Fitting a nanobody to a helical surface of mixed chemistry

A surface that mixes oily side chains with charged ones poses a double problem. A binder can gain by covering the nonpolar patches, but any charge it buries along the way loses water and needs a new partner. The target here, a tetratricopeptide repeat-containing protein from Reichenbachiella, presents such a surface, mostly on helices. The binder is a 121-residue nanobody. All the structures and binding effects described here are computed predictions, and none is a measurement.

Target sequence: MKSLNILIVFVIAATFANAQNKKYIKTMESSIPTIYQAESIADLDASANKFDRIGQAEADQWEPYYYASLSYVFKAFRIEDLQAKDQILDQALVVLGKASTLSENNSEIIALQGFINMIKIGVDPGTRGQTLSPKIMADYGKALKLDPNNPRANLFMGQMLYGTAQFFGTGVDDACALVDKSIMLFESEKPASSIAPSWGLPSAQQYKKQCETALAKAETQE

Starting nanobody: QVQLQESGGGLEQPGGSLRLSCATSGVISDFNLMGWYRQAPGKQRELVATFSYFFVFNYADFVEGRFTISRDNAKNTVYLQMNGLRPEDTAVYYCHAIKKPPGTLRGDSYWGQGTQVTVSS

Co-folded model of the target and the binder:
């Protein structure tokens, strides 16, 4: 009698937990595209707020906070005012920090953290180039150590090396090799789940075009 | 004090191509953001394509992969390669740059005079 009642309660609790997880996944699947389909800053604010609410309701899930952060990153791309852009990127880092506490040693979270800080160099390169670059390189290095096949981490490292080479007037061969690798990895990417990060291919293709121009010019000058 | 000069506009057929150029009087690596905007008759000015430091690109959705922004640091020139032109692309295209003065995060905005792009219907 007592053992049967315990088993029945256990089965009911397991079926309820499975139903809540299916609702979580379905909600995330419908919400993630709103970042990429956003037509306005208001759409990106709505996306960030929605992901933050999902993260509060799903206390052990890192993905909602990752996408709240990504919503802020896409918002920052639409902001021309450098002070406002910097403040939005700070918001992106705060929210991404919540994802970090929920998933330690996560290649995607660490890569996005480095990427946000790389954008923050662009706000004030003269001051931030030296102060942020070691942290960014450490983040990208760690993300690649954890997952050498992360297409976003390979792209972001390529972007960092490209910008650094342009700043110092050096060659872009190493940067462009990472861009090429990132495109190959994007094209073969099999995301771990339906809500895992899978964005970045259009940016990689754009960098490839820039690389082709730069490398062709260097070859003809030699 | 920064001067921006656009060139390369003109008349084109649907599906055709144009390459816009923006020559700058300053060093391109000193700019926090550079890009292209357009303004069609009776419409507000809208972003076409920008890039920031470290070549973080941003394209408007209507570009749909048809346009490519690039730069040549040695020539201090920014380009917009426009392929698959449509009548809806008819507008004045403006070069834009933001440069941060020392001691502030508020960037100064600079605009060119614009170059007309016309795509026949």
């Amino acid at each position: 009698m007592k053992s049967l009642n315990i088993l029945i309660v256990f089965v009911i609790a397991a079926t309820f937990a499975n139903a809540q997880n299916k609702k979580y996944i379905k909600t995330m699947e419908s919400s993630i595209p709103t970042i990429y389909q956003a037509e306005s800053i208001a759409d990106l604010d709505a996306s960030a707020n929605k992901f933050d609410r999902i993260g509060q309701a799903e206390a052990d899930q890192w993905e909602p906070y990752y996408y709240a952060s990504l919503s802020y990153v896409f918002k920052a791309f639409r902001i021309e005012d450098l002070q406002a852009k910097d403040q939005i990127l700070d918001q992106a880092l705060v929210v991404l920090g919540k994802a970090s506490t929920l998933s330690e040693n996560n290649s995607e979270i660490i890569a996005l953290q480095g990427f946000i800080n790389m954008i923050k160099i662009g706000v004030d390169p003269g001051t931030r180039g030296q102060t942020l670059s070691p942290k960014i390189m450490a983040d990208y290095g760690k993300a690649l150590k954890l997952d050498p096949n992360n297409p976003r981490a390979n792209l972001f490292m390529g972007q960092m090396l490209y910008g650094t080479a342009q700043f110092f007037g050096t060659g872009v061969d190493d940067a462009c090799a990472l861009v090429d690798k990132s495109i190959m990895l994007f094209e073969s990417e099999k995301p771990a789940s339906s809500i895992a990060p899978s964005w970045g291919l259009p940016s990689a293709q754009q960098y490839k075009k820039q690389c082709e121009t730069a490398l062709a010019k260097a070859e003809t000058q030699e | 004090q920064v001067q921006l000069q656009e060139s390369g506009g003109g008349l084109e057929q649907p599906g055709g191509s144009l390459r816009l150029s923006c020559a700058t009087s300053g060093v391109i690596s000193d700019f926090n953001l550079m890009g292209w905007y357009r303004q069609a008759p009776g419409k507000q000015r809208e972003l076409v394509a920008t890039f920031s430091y470290f070549f973080v690109f941003n394209y408007a959705d209507f570009v749909e992969g048809r346009f490519t922004i690039s730069r040549d640091n040695a020539k201090n020139t920014v380009y917009l390669q426009m392929n698959g032109l449509r009548p809806e692309d008819t507008a004045v295209y403006y070069c834009h740059a933001i440069k941060k003065p020392p001691g502030t995060l508020r960037g100064d905005s600079y605009w060119g005079q614009g170059t007309q792009v016309t795509v026949s219907s």

Numbering runs sequentially along each chain, without an antibody scheme. The nanobody reaches the target through its three binding loops, CDR1, CDR2 and CDR3, and parts of its framework. Each variant is made from the best design so far, called the parent, and compared with it.

Were the binder to take on F54V and I98Y, the predicted result would be a large loss of binding. In the parent, F54 in CDR2 rests against the target's M118, I121, M160 and G163, while I98 in CDR3 meets target E80 and L82. The variant cannot be placed reliably on the target. Shrinking one side chain could leave a gap and enlarging the other could cause crowding, but the effects cannot be separated.

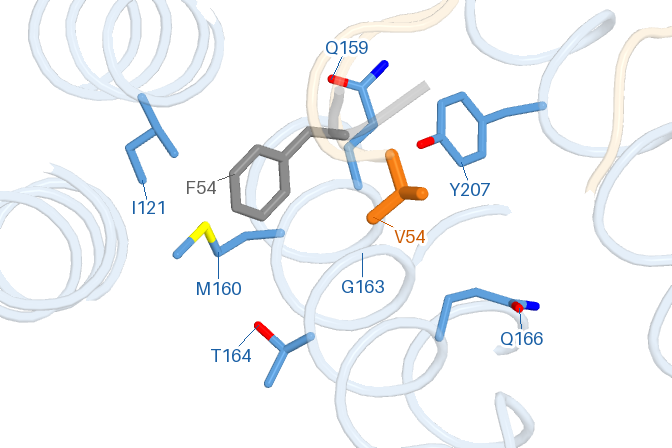
F54V is shown near target I121, M160 and G163, with the old side chain gray, the new one orange and target residues blue. Throughout, dashed lines are the polar contacts of just the one model drawn; some don't hold up in repeat predictions, and the text doesn't count them.

Predicted affinity for the variant with N32L and F55L goes down. N32 in CDR1 hydrogen bonds to the target backbone at G122 and V123. Leucine touches target L82 and P125, but its side chain cannot form those bonds. In CDR2, L55 stays against target Y162 and Y207 while losing Q166 and a backbone hydrogen bond to Y207. Either substitution could be responsible.

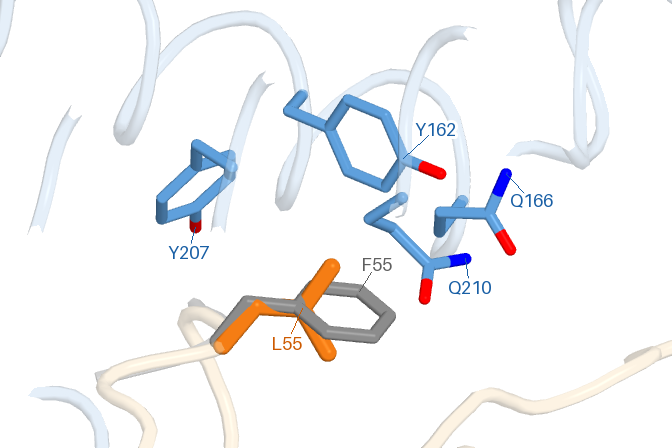
F55L is shown with target Y162, Q166, Y207 and Q210.

The computed effect of N32L with G107I on binding is strongly negative. The asparagine's hydrogen bonding group is again removed, and a CDR3 glycine that only grazes target L82 acquires a branched side chain, which may restrict the loop. No dependable bound structure emerges to distinguish these explanations.

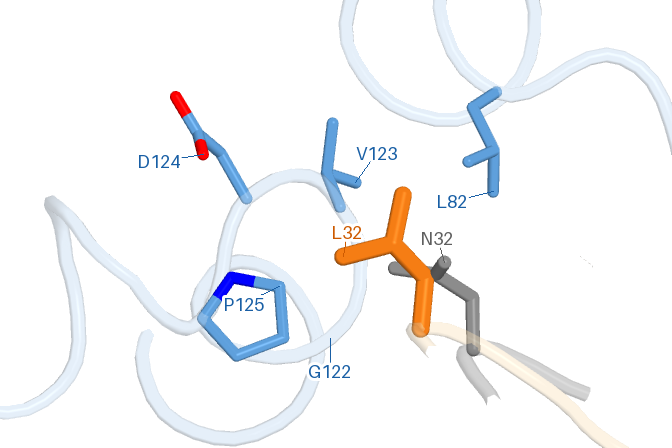
N32L is shown with target L82, G122, V123 and P125.

Modelled engagement of the target by the I98R variant wanes sharply. Arginine might seem a natural partner for target E80, yet this substitution alone leaves the binding arrangement uncertain. The parent's isoleucine also lies against target L82, so a long, charged side chain probably suits this partly oily spot poorly.

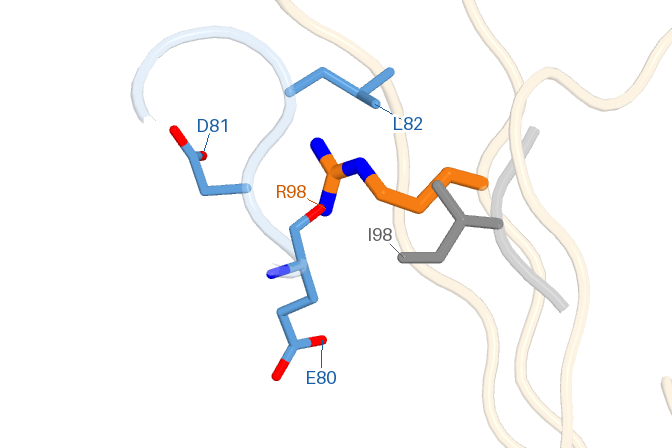
I98R is shown with target E80, D81 and L82.

In terms of binding the target, S52D, Y53F and I98L together are expected to make the binder far inferior to the parent. In CDR2, S52 has no stable target contact and Y53 leans on target P125 and F167. The variant adds a charge, removes a hydroxyl and reshapes the side chain facing target E80 and L82. Its placement is too uncertain to reveal which change matters.

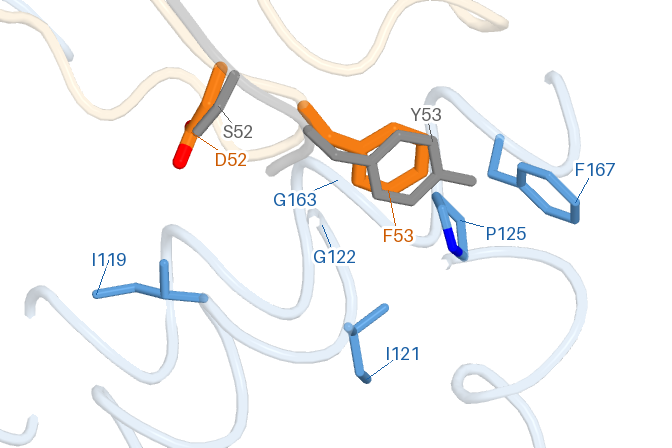
Y53F and S52D are shown with target I119, G122, P125 and F167.

Were the binder to take on S109K, the predicted result would be an improvement in binding. S109 in CDR3 makes no lasting contact, whereas the longer, positively charged lysine forms a salt bridge with target E80. The binder's H96 also gains a hydrogen bond to E80, although its N58 loses contact with target F77. Better pairing of the glutamate probably explains the gain, and this variant becomes the parent.

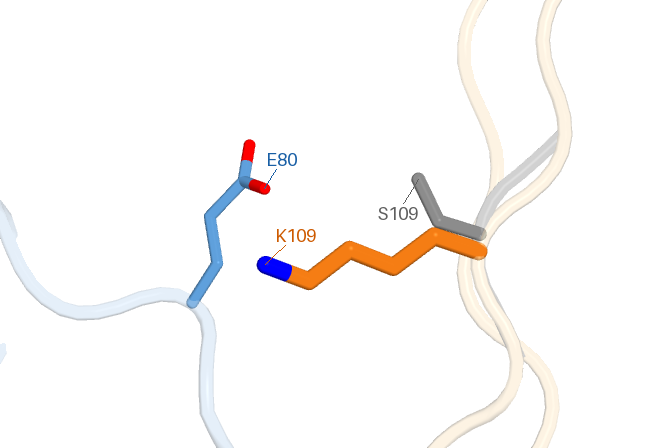
S109K is shown with target E80.

Predicted affinity for the variant with L33T and V56I goes up. Position 33 in CDR1 has no consistent target contact before or after. In CDR2, V56 touches target F77, and isoleucine, larger by a methyl group, also reaches F115 and I119. Fuller coverage of this hydrophobic patch is a plausible cause, though neither substitution is tested alone. Both are carried forward.

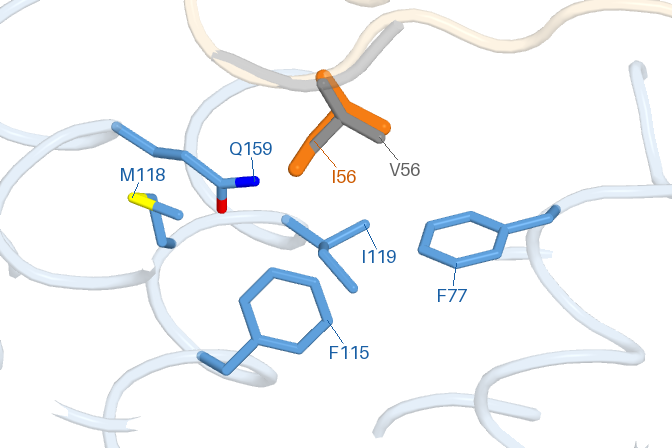
V56I is shown with target F77, F115, M118 and I119.

The computed effect of N32L, F54N and K100R on binding is strongly negative. In the current parent, F54 lies against target G163, Q166 and F167, and K100 in CDR3 forms a salt bridge with target D124. The variant trades that aromatic ring for a polar amide, reshapes the positive charge and removes the hydrogen bonding group of N32. Without a trustworthy complex, the cause remains open.

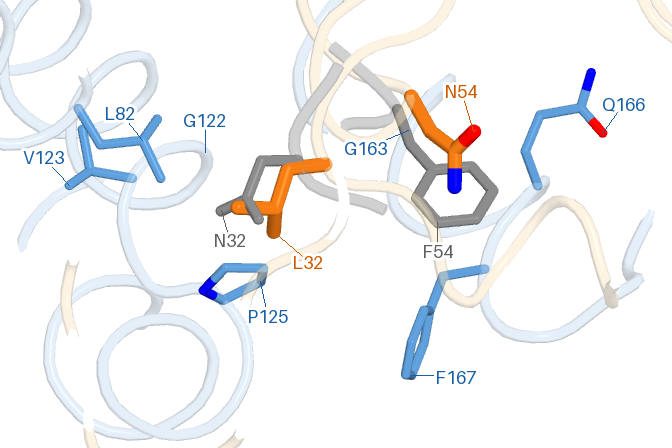
F54N and N32L are shown with target G122, V123, Q166 and F167.

Modelled engagement of the target by the variant with F55L, I56V and K109S falls steeply. The parent's F55 now occupies the patch of target M118, I121, M160 and G163 where F54 started. Leucine sits instead by target Y162, Y207 and Q210, and F54 moves back. Meanwhile, V56 falls short of target I119 and S109 cannot form the salt bridge to E80, so several losses may add up.

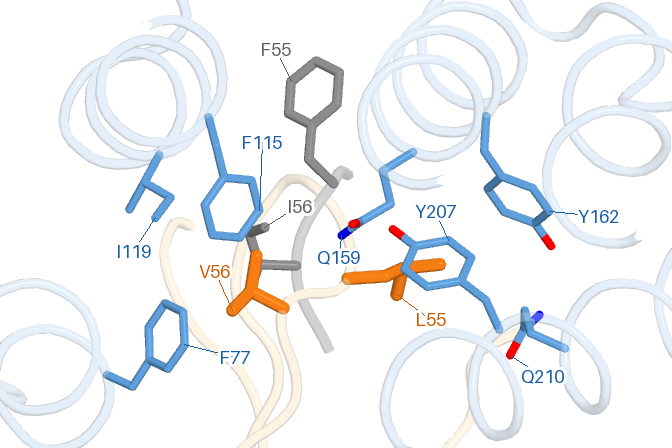
F55L and I56V are shown with target F77, F115, Y162 and Y207.

In terms of binding the target, I98L alone is expected to make the binder inferior to the parent. Leucine touches target E80 and L82 just as isoleucine does, so the local contacts do not explain the result. Farther away, the binder's F54 shifts off target Q166 and F167, and its F55 loses M118.

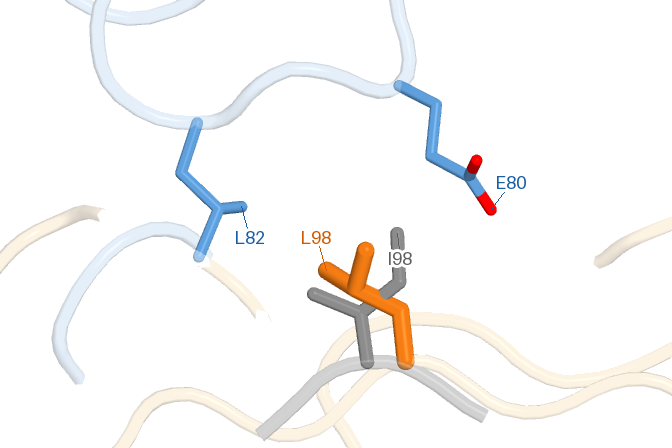
I98L is shown with target E80 and L82.

Were the binder to take on F57T and G107F, the predicted result would be a large loss of binding. F57 in CDR2 nestles against target Y162, Y207 and Q210, whereas threonine merely brushes Q206. F107 gains contact with target L82 and Q83, but the nanobody shifts on the target. The new ring apparently either fails to compensate for the lost one or is itself disruptive.

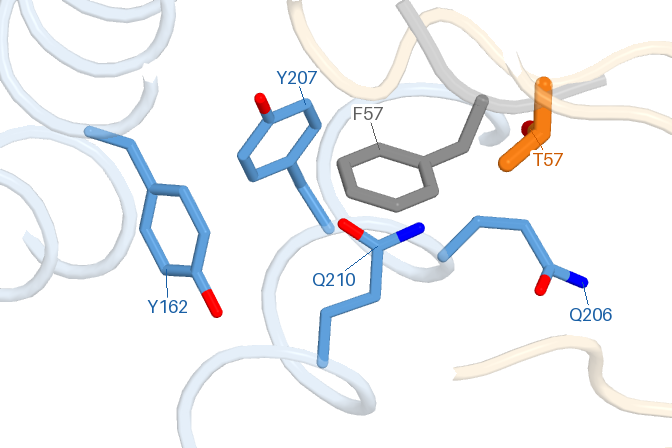
F57T is shown with target Y162, Q206, Y207 and Q210.

Predicted affinity for the R106T variant goes down sharply. Neither side chain at this CDR3 position holds a steady contact with the target. However, the neighbouring binder residue L105 loses target D86 and D124, which suggests an indirect effect through the shape of the loop.

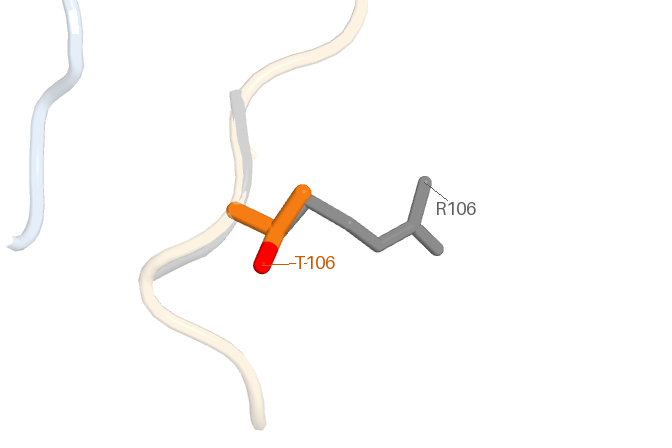
R106T is shown with no target residue close enough to draw.

The computed effect of S52F, I98L and R106T on binding is positive. S52 only skims target K85, while phenylalanine spreads across L82, K85, I119, G122 and V123. L98 keeps the same partners as isoleucine, T106 still has none, and the binder's D72 gains a salt bridge with target K217. Since I98L and R106T each fare worse alone, the new ring is the likeliest source of the gain, although the substitutions may interact. All three pass into the new parent.

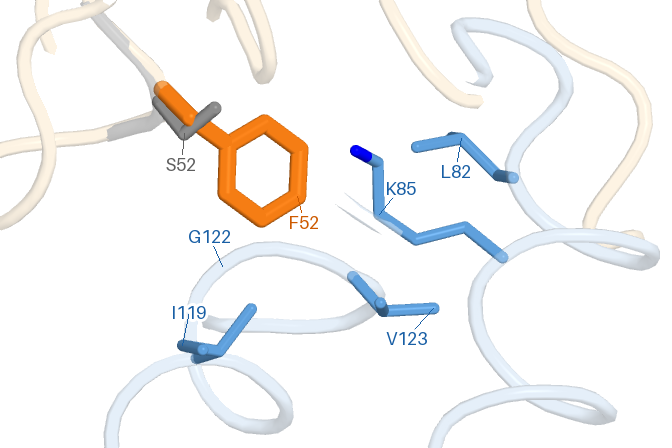
S52F is shown with target L82, K85, I119, G122 and V123.

Modelled engagement of the target by the variant with F52A, I56V and K109S weakens greatly. Alanine retains only target G122, valine loses its hold on target F77, F115 and I119, and serine gives up the salt bridge to E80. New contacts elsewhere, including a salt bridge from binder D61 to target R78, evidently do not make up the difference.

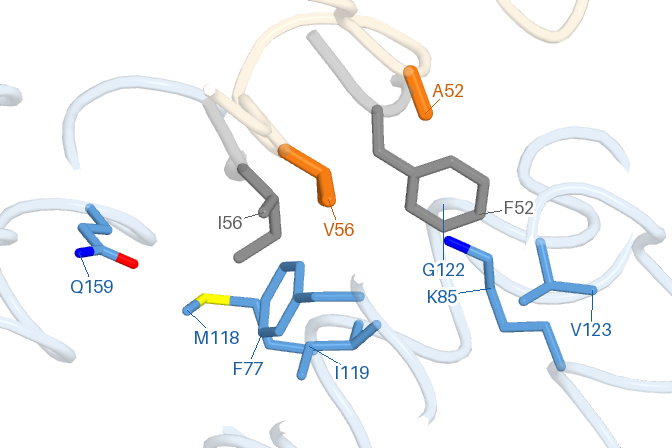
F52A and I56V are shown with target F77, K85, I119 and G122.

In terms of binding the target, F57V, N58H and K100L are expected to make the binder far inferior to the parent. They remove the ring beside target Y162 and Y207, alter a CDR2 residue at the edge of target F77, and delete the charge paired with target D124. No convincing bound arrangement is found, so each substitution's share is unknown.

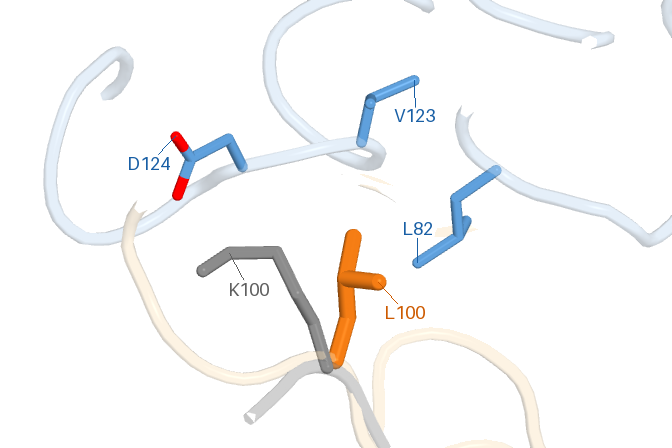
K100L is laid onto the parent's pose beside target L82, V123 and D124.

Were the binder to take on S29Y, the predicted result would be essentially no change in binding. S29 in CDR1 already touches target F167. Tyrosine keeps that contact and adds a hydrogen bond to the same residue's backbone, perhaps gaining little over the bonds both groups could make with water. The parent is retained.

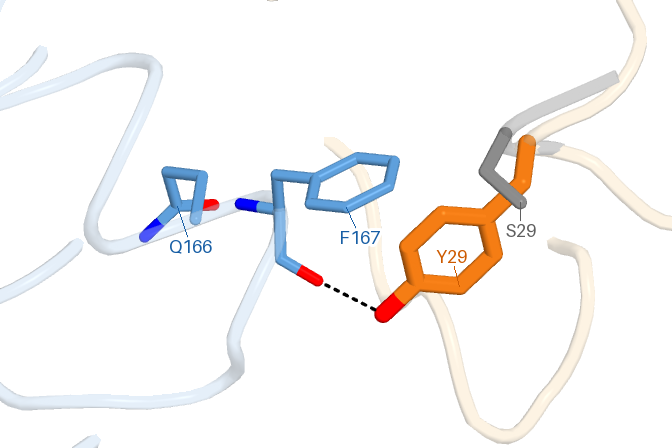
S29Y is shown with target Q166 and F167.

Predicted affinity for the F52L variant goes down. Leucine keeps target G122 but loses L82, K85, I119 and V123. Because position 52 changes alone, this suggests that hydrophobicity is not enough here, and that the reach and flat face of the ring matter.

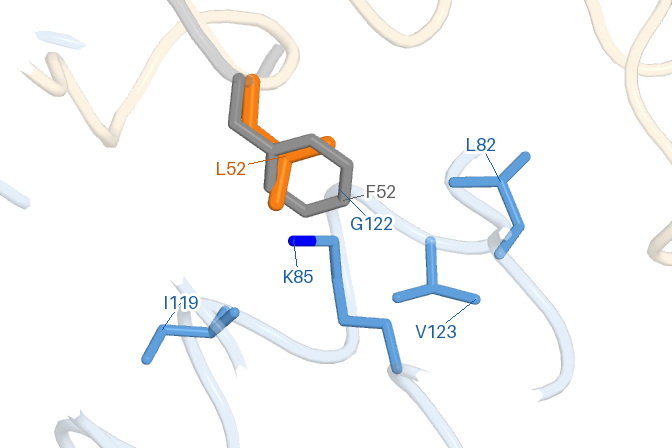
F52L is shown with target L82, K85, I119, G122 and V123.

The best design overall carries L33T, S52F, V56I, I98L, R106T and S109K. It is predicted to bind far better than the starting nanobody, and its interface is modelled with confidence.

Final sequence: QVQLQESGGGLEQPGGSLRLSCATSGVISDFNTMGWYRQAPGKQRELVATFFYFFIFNYADFVEGRFTISRDNAKNTVYLQMNGLRPEDTAVYYCHALKKPPGTLTGDKYWGQGTQVTVSS

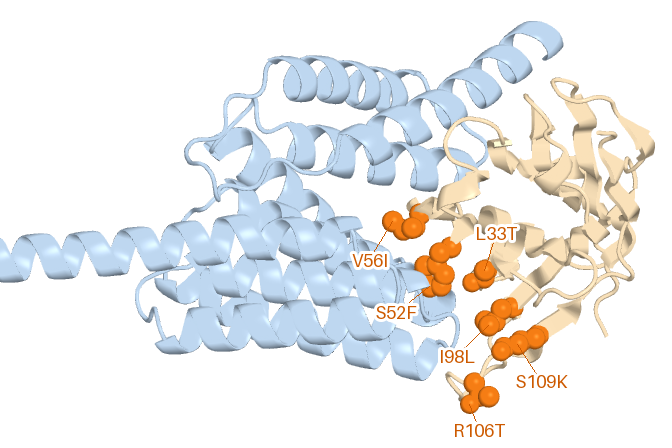
The final complex is shown with the target pale blue, the binder pale orange and the side chains that differ from the start as orange spheres.

Against this target, the predictions favor a CDR2 rich in large hydrophobic side chains. F52 covers the target around L82 and V123, Y53 and F54 meet F167, F55 sits against M118 and M160, I56 reaches F77, F115 and I119, and F57 lies by Y162 and Y207. The case for an aromatic ring is most direct at position 52, since the others change only in combinations.

Around that core, the predictions favor matched polar partners: lysine at 109 and histidine at 96 for target E80, lysine at 100 for target D124, and asparagine at 32 for the target backbone at G122 and V123. Of these, only K109 is tested alone. Position 98 appears to suit a medium-sized aliphatic side chain.

The changes to avoid, by these predictions, are shrinking the CDR2 rings, stripping away those polar partners and placing arginine at 98. I98L and R106T also call for caution. Both appear in the best design, yet each lowers predicted binding when made by itself.